The target is a PqqD family protein from Streptosporangiales.

Target sequence: MDLQHFPIREKEVRAYRVDGKTILFRYLDRYQTNEVGGFIVARCDARHTVDDIVLSLMERYEIDRERALGAVTGFLRDMRAKGFLRLTDKNEA

Starting nanobody, numbered sequentially like the target: DVQLQASGGGSVQAGGSLRLSCVASQNLSLFKIVGWYRQVPGSQRERVALIEFDNIEYAGSVEGRFTISRDNAKNSIYLQMNNLKPEDSAVYYCRAIHEKNYWGQGTQVTVSS

Backbone model:
Amino acid sequence: MDLQHFPIREKEVRAYRVDGKTILFRYLDRYQTNEVGGFIVARCDARHTVDDIVLSLMERYEIDRERALGAVTGFLRDMRAKGFLRLTDKNEA
Amino acid sequence: DVQLQASGGGSVQAGGSLRLSCVASQNLSLFKIVGWYRQVPGSQRERVALIEFDNIEYAGSVEGRFTISRDNAKNSIYLQMNNLKPEDSAVYYCRAIHEKNYWGQGTQVTVSS
Repeated sequence: MDLQHFPIREKEVRAYRVDGKTILFRYLDRYQTNEVGGFIVARCDARHTVDDIVLSLMERYEIDRERALGAVTGFLRDMRAKGFLRLTDKNEA
Repeated sequence: DVQLQASGGGSVQAGGSLRLSCVASQNLSLFKIVGWYRQVPGSQRERVALIEFDNIEYAGSVEGRFTISRDNAKNSIYLQMNNLKPEDSAVYYCRAIHEKNYWGQGTQVTVSS
């Protein structure tokens, strides 16, 4: 996964906050994230690189880079496989 | 391999001001996230002020009284603290984030009523 790429939610995906949780919808598919997943999804806006999100997680949760990197890349890989987001090589905002 | 040296703490009367400085041993411009945190013995460390990319954020208890800034040419992070209150007494730590979390050694601030 290229850390300098920009995660972005797919255009057909809707995100809702319900009772402090984030729920993603894509057609008939839905996925509920935990707090950390919601934090990452909120930054999938084509304005933050993968590495920027890693840095933000390190600050927010006071964890080292290795743990933050694993959490971010694992989550992004999973959501990408599910069709909820893509990575772009340019800032699109 | 980056050291942060915090200074500028001291004792002041309530209503007074202090300016904290934190000097990095390497090029500060590489750090997209820098901040000031404080801790009273026996309590968890509290975020006070943060520069995160282009955004600045403050704890509610210090907003309007404290100002974080950075000077990349001087490899320095600052915290201007005005209208100090006894509850602001703590050890203040600077932090810079890149490959790792880098922390300063702390500087004591004591505010007398």

All structures and binding outcomes here are computational predictions, and none has been measured.

What happens when the binder takes the swap L50G in CDR2?

Result: The predicted effect is strongly negative, and the parent stays. Leucine rests against the target's helical E59, whereas the glycine variant cannot be placed with confidence. Removing the side chain probably leaves a gap beside that glutamate.

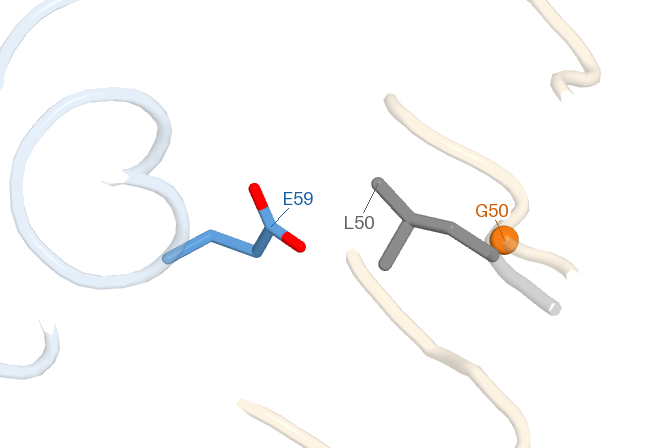
L50G near target E59, with the old side chain in gray, the new in orange and target residues in blue. In every panel, a dashed line is a polar contact in that particular model; the text counts only contacts that most of the models share.

How does the binder fare with R95N and N101D, both in CDR3?

Result: It comes out far behind in the prediction. In the parent, R95 hydrogen-bonds to the target backbone at M58 and E59, and N101 does so at I63. The variant has no reliable pose. Losing a positive charge and adding a negative one may suit this acidic patch poorly.

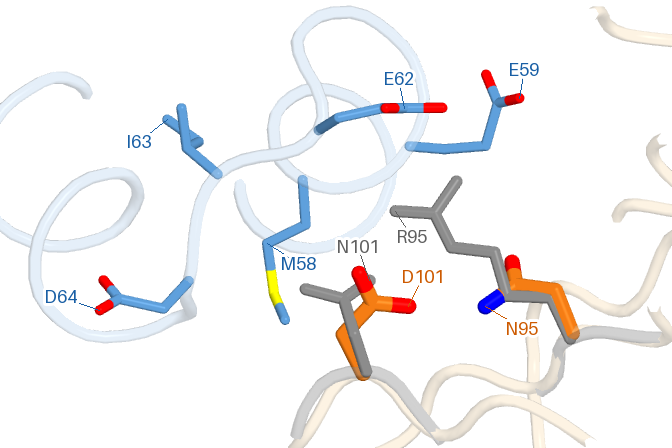
R95N and N101D laid onto the parent's pose, near target M58, E59, E62, I63 and D64.

What does K100W do in the same loop?

Result: This swap is expected to reduce affinity, so it is dropped. Lysine only grazes the target's M58, and tryptophan finds no lasting partner. The contacts do little to explain the loss.

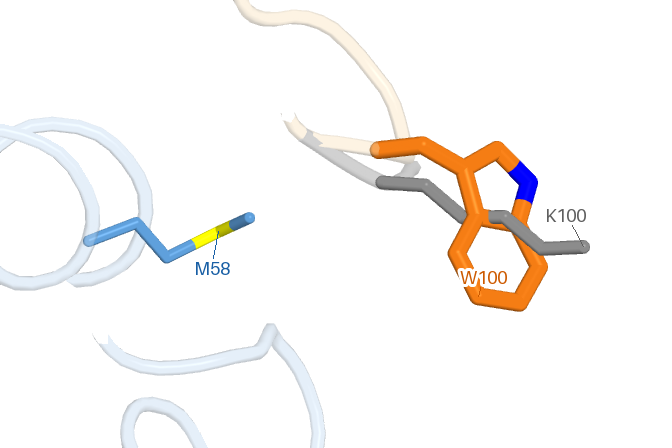
K100W near target M58.

What about L30I in CDR1 together with R95K?

Result: The predicted effect is positive, and this variant becomes the parent. Neither residue at position 30 steadily touches the target. Position 95 trades arginine's backbone hydrogen bonds for a salt bridge from lysine to the target's loop residue E62. That pairing may help, though the step does not separate the two swaps.

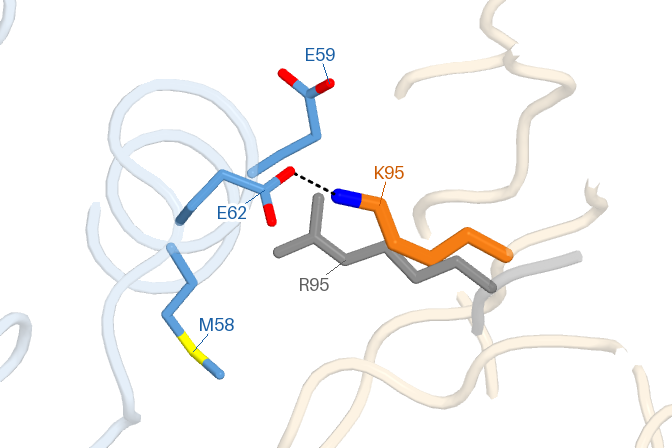
R95K near target M58, E59 and E62.

How does I97H in CDR3 compare with the new parent?

Result: It is expected to reduce affinity sharply. Isoleucine lies against the target's M58 and E59, while histidine leaves the binding pose uncertain. A flat, polar ring is probably a poor substitute for a branched hydrocarbon here.

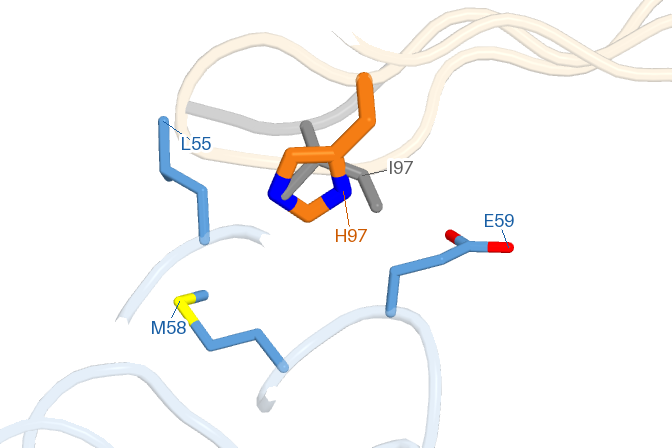
I97H near target L55, M58 and E59.

What follows from pairing E52K in CDR2 with I97R?

Result: The pair falls far behind in the prediction. The parent's E52 hydrogen-bonds to the target's S56, and its I97 covers the target's M58 and E59. With both replaced, no dependable complex emerges. An acidic target surface evidently does not guarantee that added positive charge will help.

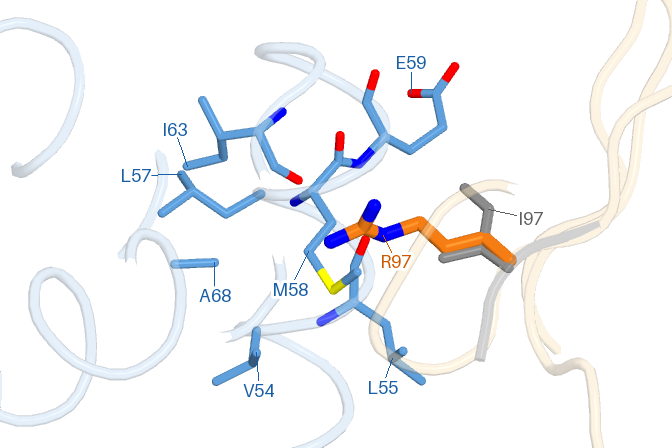
I97R laid onto the parent's pose, near target V54, L55, L57, M58, E59, I63 and A68.

Where do L50F and N101Q leave the binder?

Result: Their predicted effect is strongly negative. Phenylalanine loses leucine's contact with the target's E59, and glutamine's backbone hydrogen bond goes to the target's M58 instead of I63. The binder's K95 also loses its bridge to E62, its I97 leaves M58, and its R47 approaches the target's like-charged R60. Either longer side chain could be unsettling the fit.

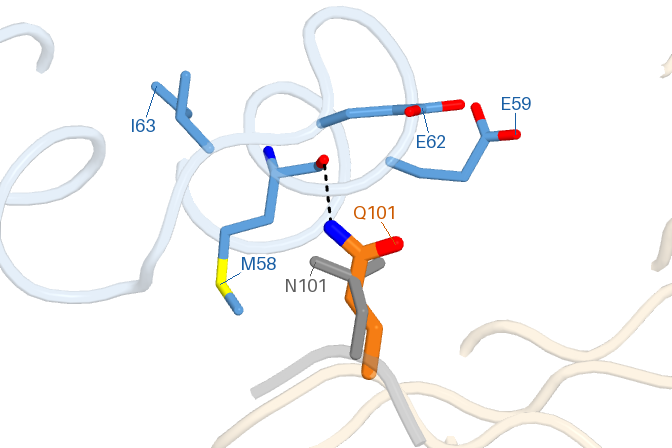
N101Q near target M58, E59, E62 and I63.

What is the effect of K95Q alone?

Result: A large drop in affinity is expected. Neutral glutamine gives up the salt bridge to the target's E62 and merely brushes E59. The binder shifts, and its N101 loses the hydrogen bond to the target's I63. This suggests that positive charge at position 95 helps position CDR3.

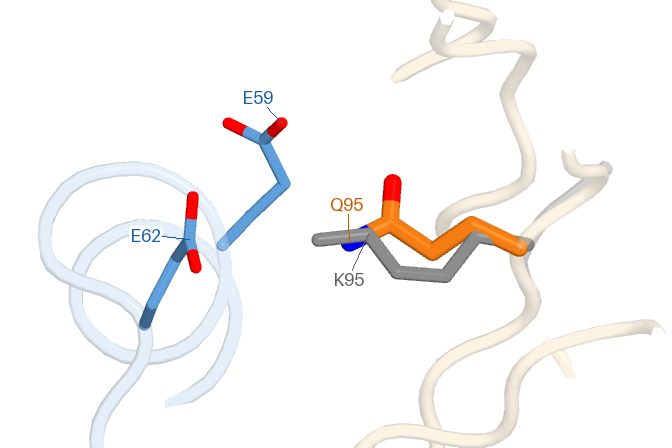
K95Q near target E59 and E62.

How do F53K in CDR2 and K95R work together?

Result: The variant comes out far behind in the prediction. Phenylalanine touches the target's H48, D52 and L55, while lysine keeps only D52, forming a salt bridge with it. R95 trades the target's E62 for a bridge to E59 and backbone bonds at M58 and E59. The binder's E99 also pairs with the target's R65. These charge pairs apparently cannot offset the loss of the ring, of K95, or of both.

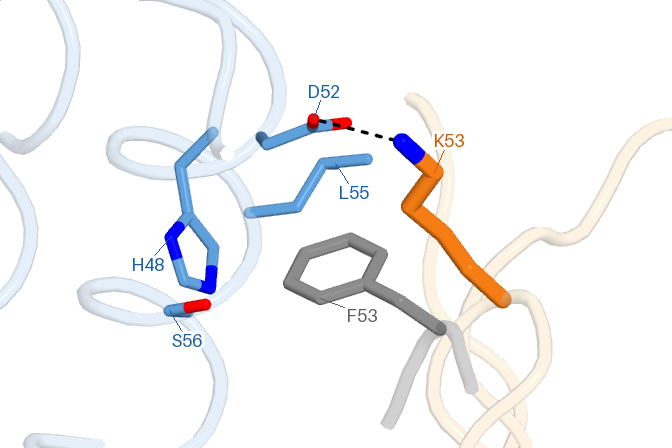
F53K near target H48, D52, L55 and S56.

What does N101H bring?

Result: It is expected to enhance affinity and is carried forward. Histidine keeps asparagine's hydrogen bond to the target's I63 backbone and also settles against M58. The gain plausibly comes from adding surface contact while preserving the polar link.

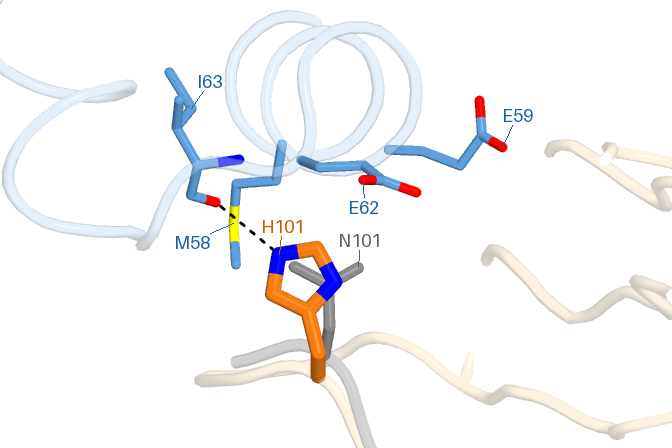
N101H near target M58, E59, E62 and I63.

How does this parent respond to F53M with I97M?

Result: The predicted effect is negative, and by a wide margin. The parent's F53 meets the target's H48 and D52, and its I97 meets M58 and E59, but the variant cannot be placed reliably. Methionine is also hydrophobic, so shape or rigidity may matter at one or both sites.

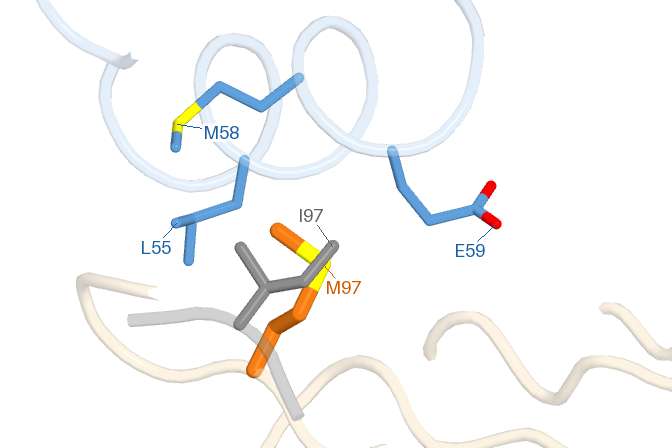
I97M near target L55, M58 and E59.

What changes with E52H?

Result: Predicted affinity falls steeply. Histidine still hydrogen-bonds to the target's S56, yet the binder's K32 loses touch with the target's L55, and its F53 with H48. The swap seems to preserve its own bond at its neighbours' expense.

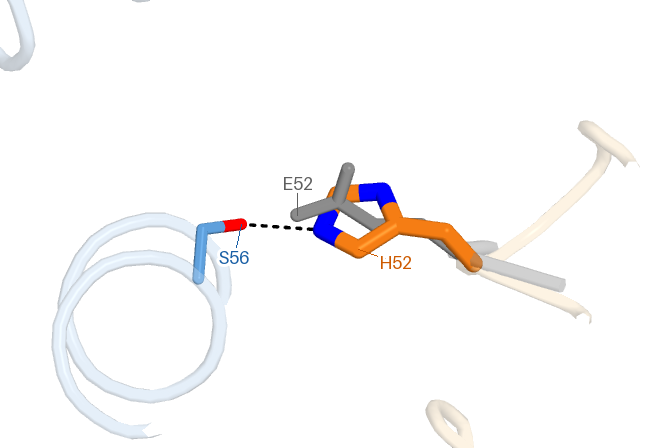
E52H near target S56.

How does the binder do with I97Y?

Result: It lands far behind in the prediction. As with histidine, isoleucine's contact with the target's M58 and E59 gives way to an uncertain pose. The site may lack room for a ring.

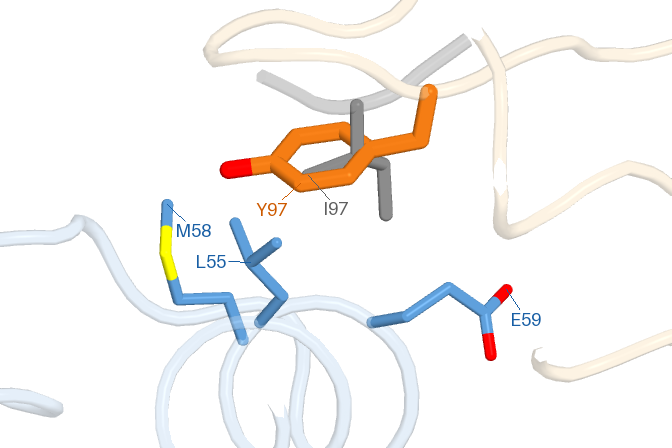
I97Y near target L55, M58 and E59.

What comes of combining E52F and F53M?

Result: The combination is expected to reduce affinity. The binder's position 52 exchanges its hydrogen bond to the target's S56 for contact with the target's D52. Methionine at 53 loses H48 and only skims D52, while the binder's H101 gains contact with the target's E62. The new ring may partly stand in for the old one, but the parent stays.

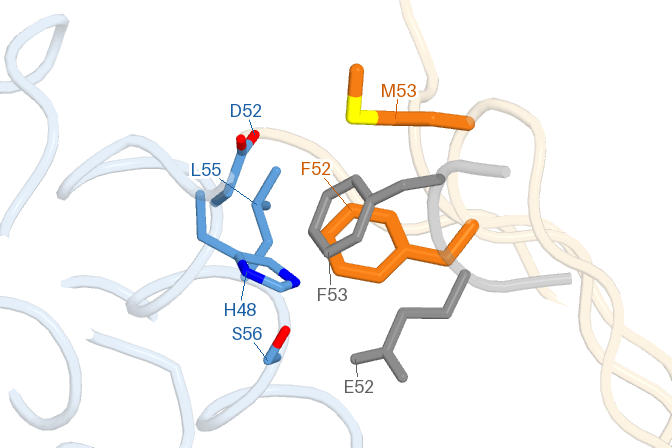
E52F and F53M near target H48, D52, L55 and S56.

What is the outcome of H98R in CDR3?

Result: The variant comes out ahead in the prediction and becomes the parent. Histidine lightly touches the target's L55 and M58, and arginine does the same while also grazing R65. Such faint contacts do not explain the gain.

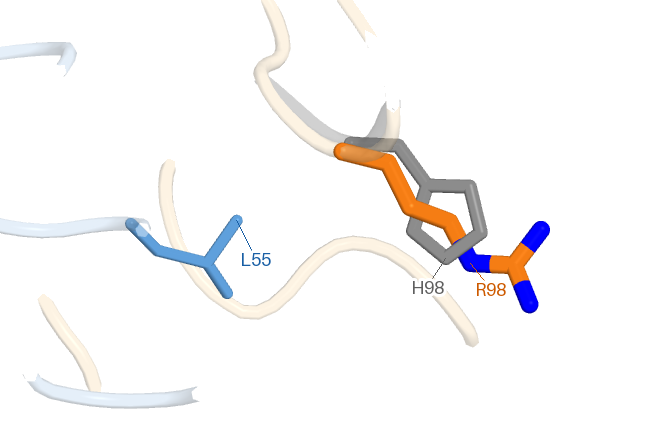
H98R near target L55.

How does F53Q perform alone?

Result: Its predicted effect is strongly negative. Glutamine hydrogen-bonds to the target's D52, replacing the ring's close contact with H48 and D52. With no other swap involved, this suggests that the aromatic surface is worth more than the polar bond.

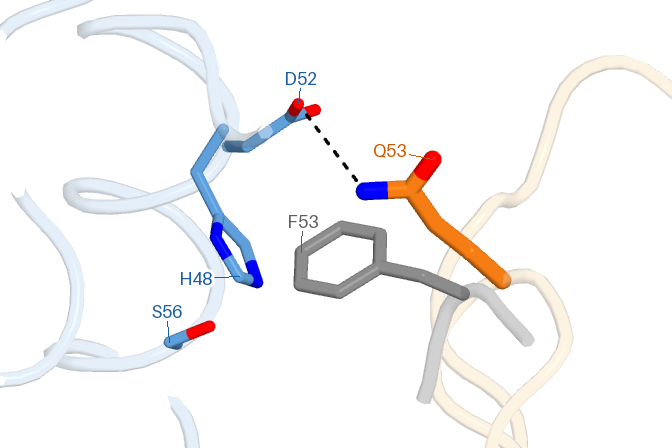
F53Q near target H48, D52 and S56.

What do I97L and H101F do together?

Result: They are expected to reduce affinity and are not kept. Leucine retains the target's M58 and E59 and adds L55. Phenylalanine touches M58, E59 and E62 but cannot hydrogen-bond to the I63 backbone, while the binder's K95 gains a salt bridge to E59. The lost bond may outweigh the wider contact, though leucine's shape could also be responsible.

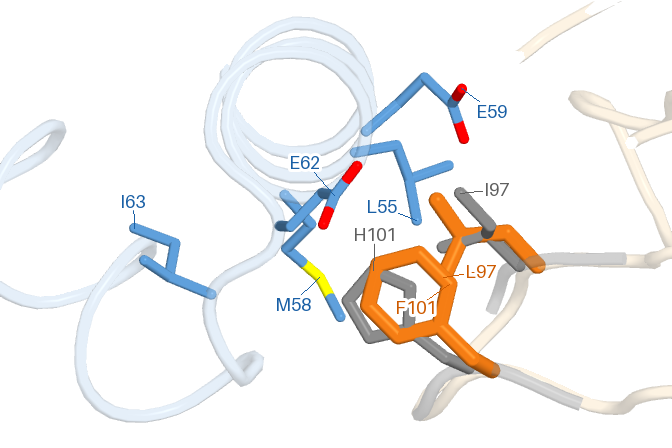
I97L and H101F near target L55, M58, E59, E62 and I63.

The best design carries L30I, R95K, H98R and N101H. It comes out far ahead of the start in the prediction, with a confidently modelled interface.

Final sequence: DVQLQASGGGSVQAGGSLRLSCVASQNLSIFKIVGWYRQVPGSQRERVALIEFDNIEYAGSVEGRFTISRDNAKNSIYLQMNNLKPEDSAVYYCKAIREKHYWGQGTQVTVSS

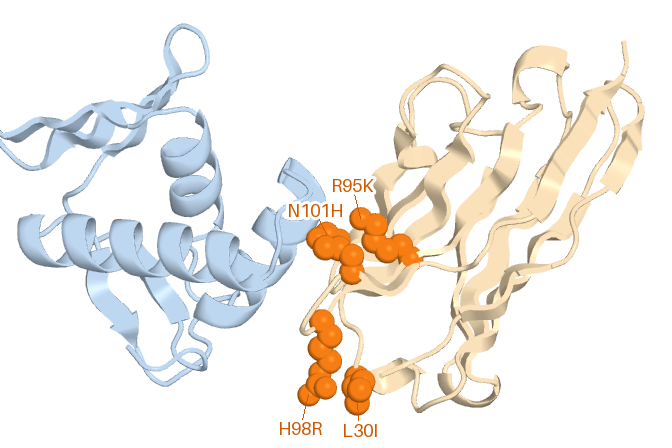
The whole final complex, with the target in pale blue, the binder in pale orange and side chains that differ from the start as orange spheres.

On this target, the predictions favor a binder that covers the helix from D52 to E59 and reaches the loop residues H48 and I63. The target's E59 is central: the binder's framework Y37 hydrogen-bonds to it, R47 forms a salt bridge, and I33, L50 and I97 enclose it. The binder's K32 pairs with the target's D52 and, with I33, rests against L55. Of these binder residues, Y37, R47, K32 and I33 were never varied.

Among the tested positions, the predictions favor medium-sized aliphatic side chains in L50 and I97, glutamate at 52 facing the target's S56, and an aromatic ring at 53 against the target's H48 and D52. Position 101 does best with histidine, which both touches the target's M58 and bonds to its I63 backbone. Lysine is preferred at 95, although its bridge to the target's E62 is not a steady feature of the final model. Arginine at 98 and lysine at 100 are favored for unclear reasons.

The predictions argue against removing the side chain at 50, neutralizing 95, putting rings at 97, and trading the ring at 53 for a polar group. A new salt bridge or hydrogen bond is no assurance of better predicted affinity when it displaces an existing close fit.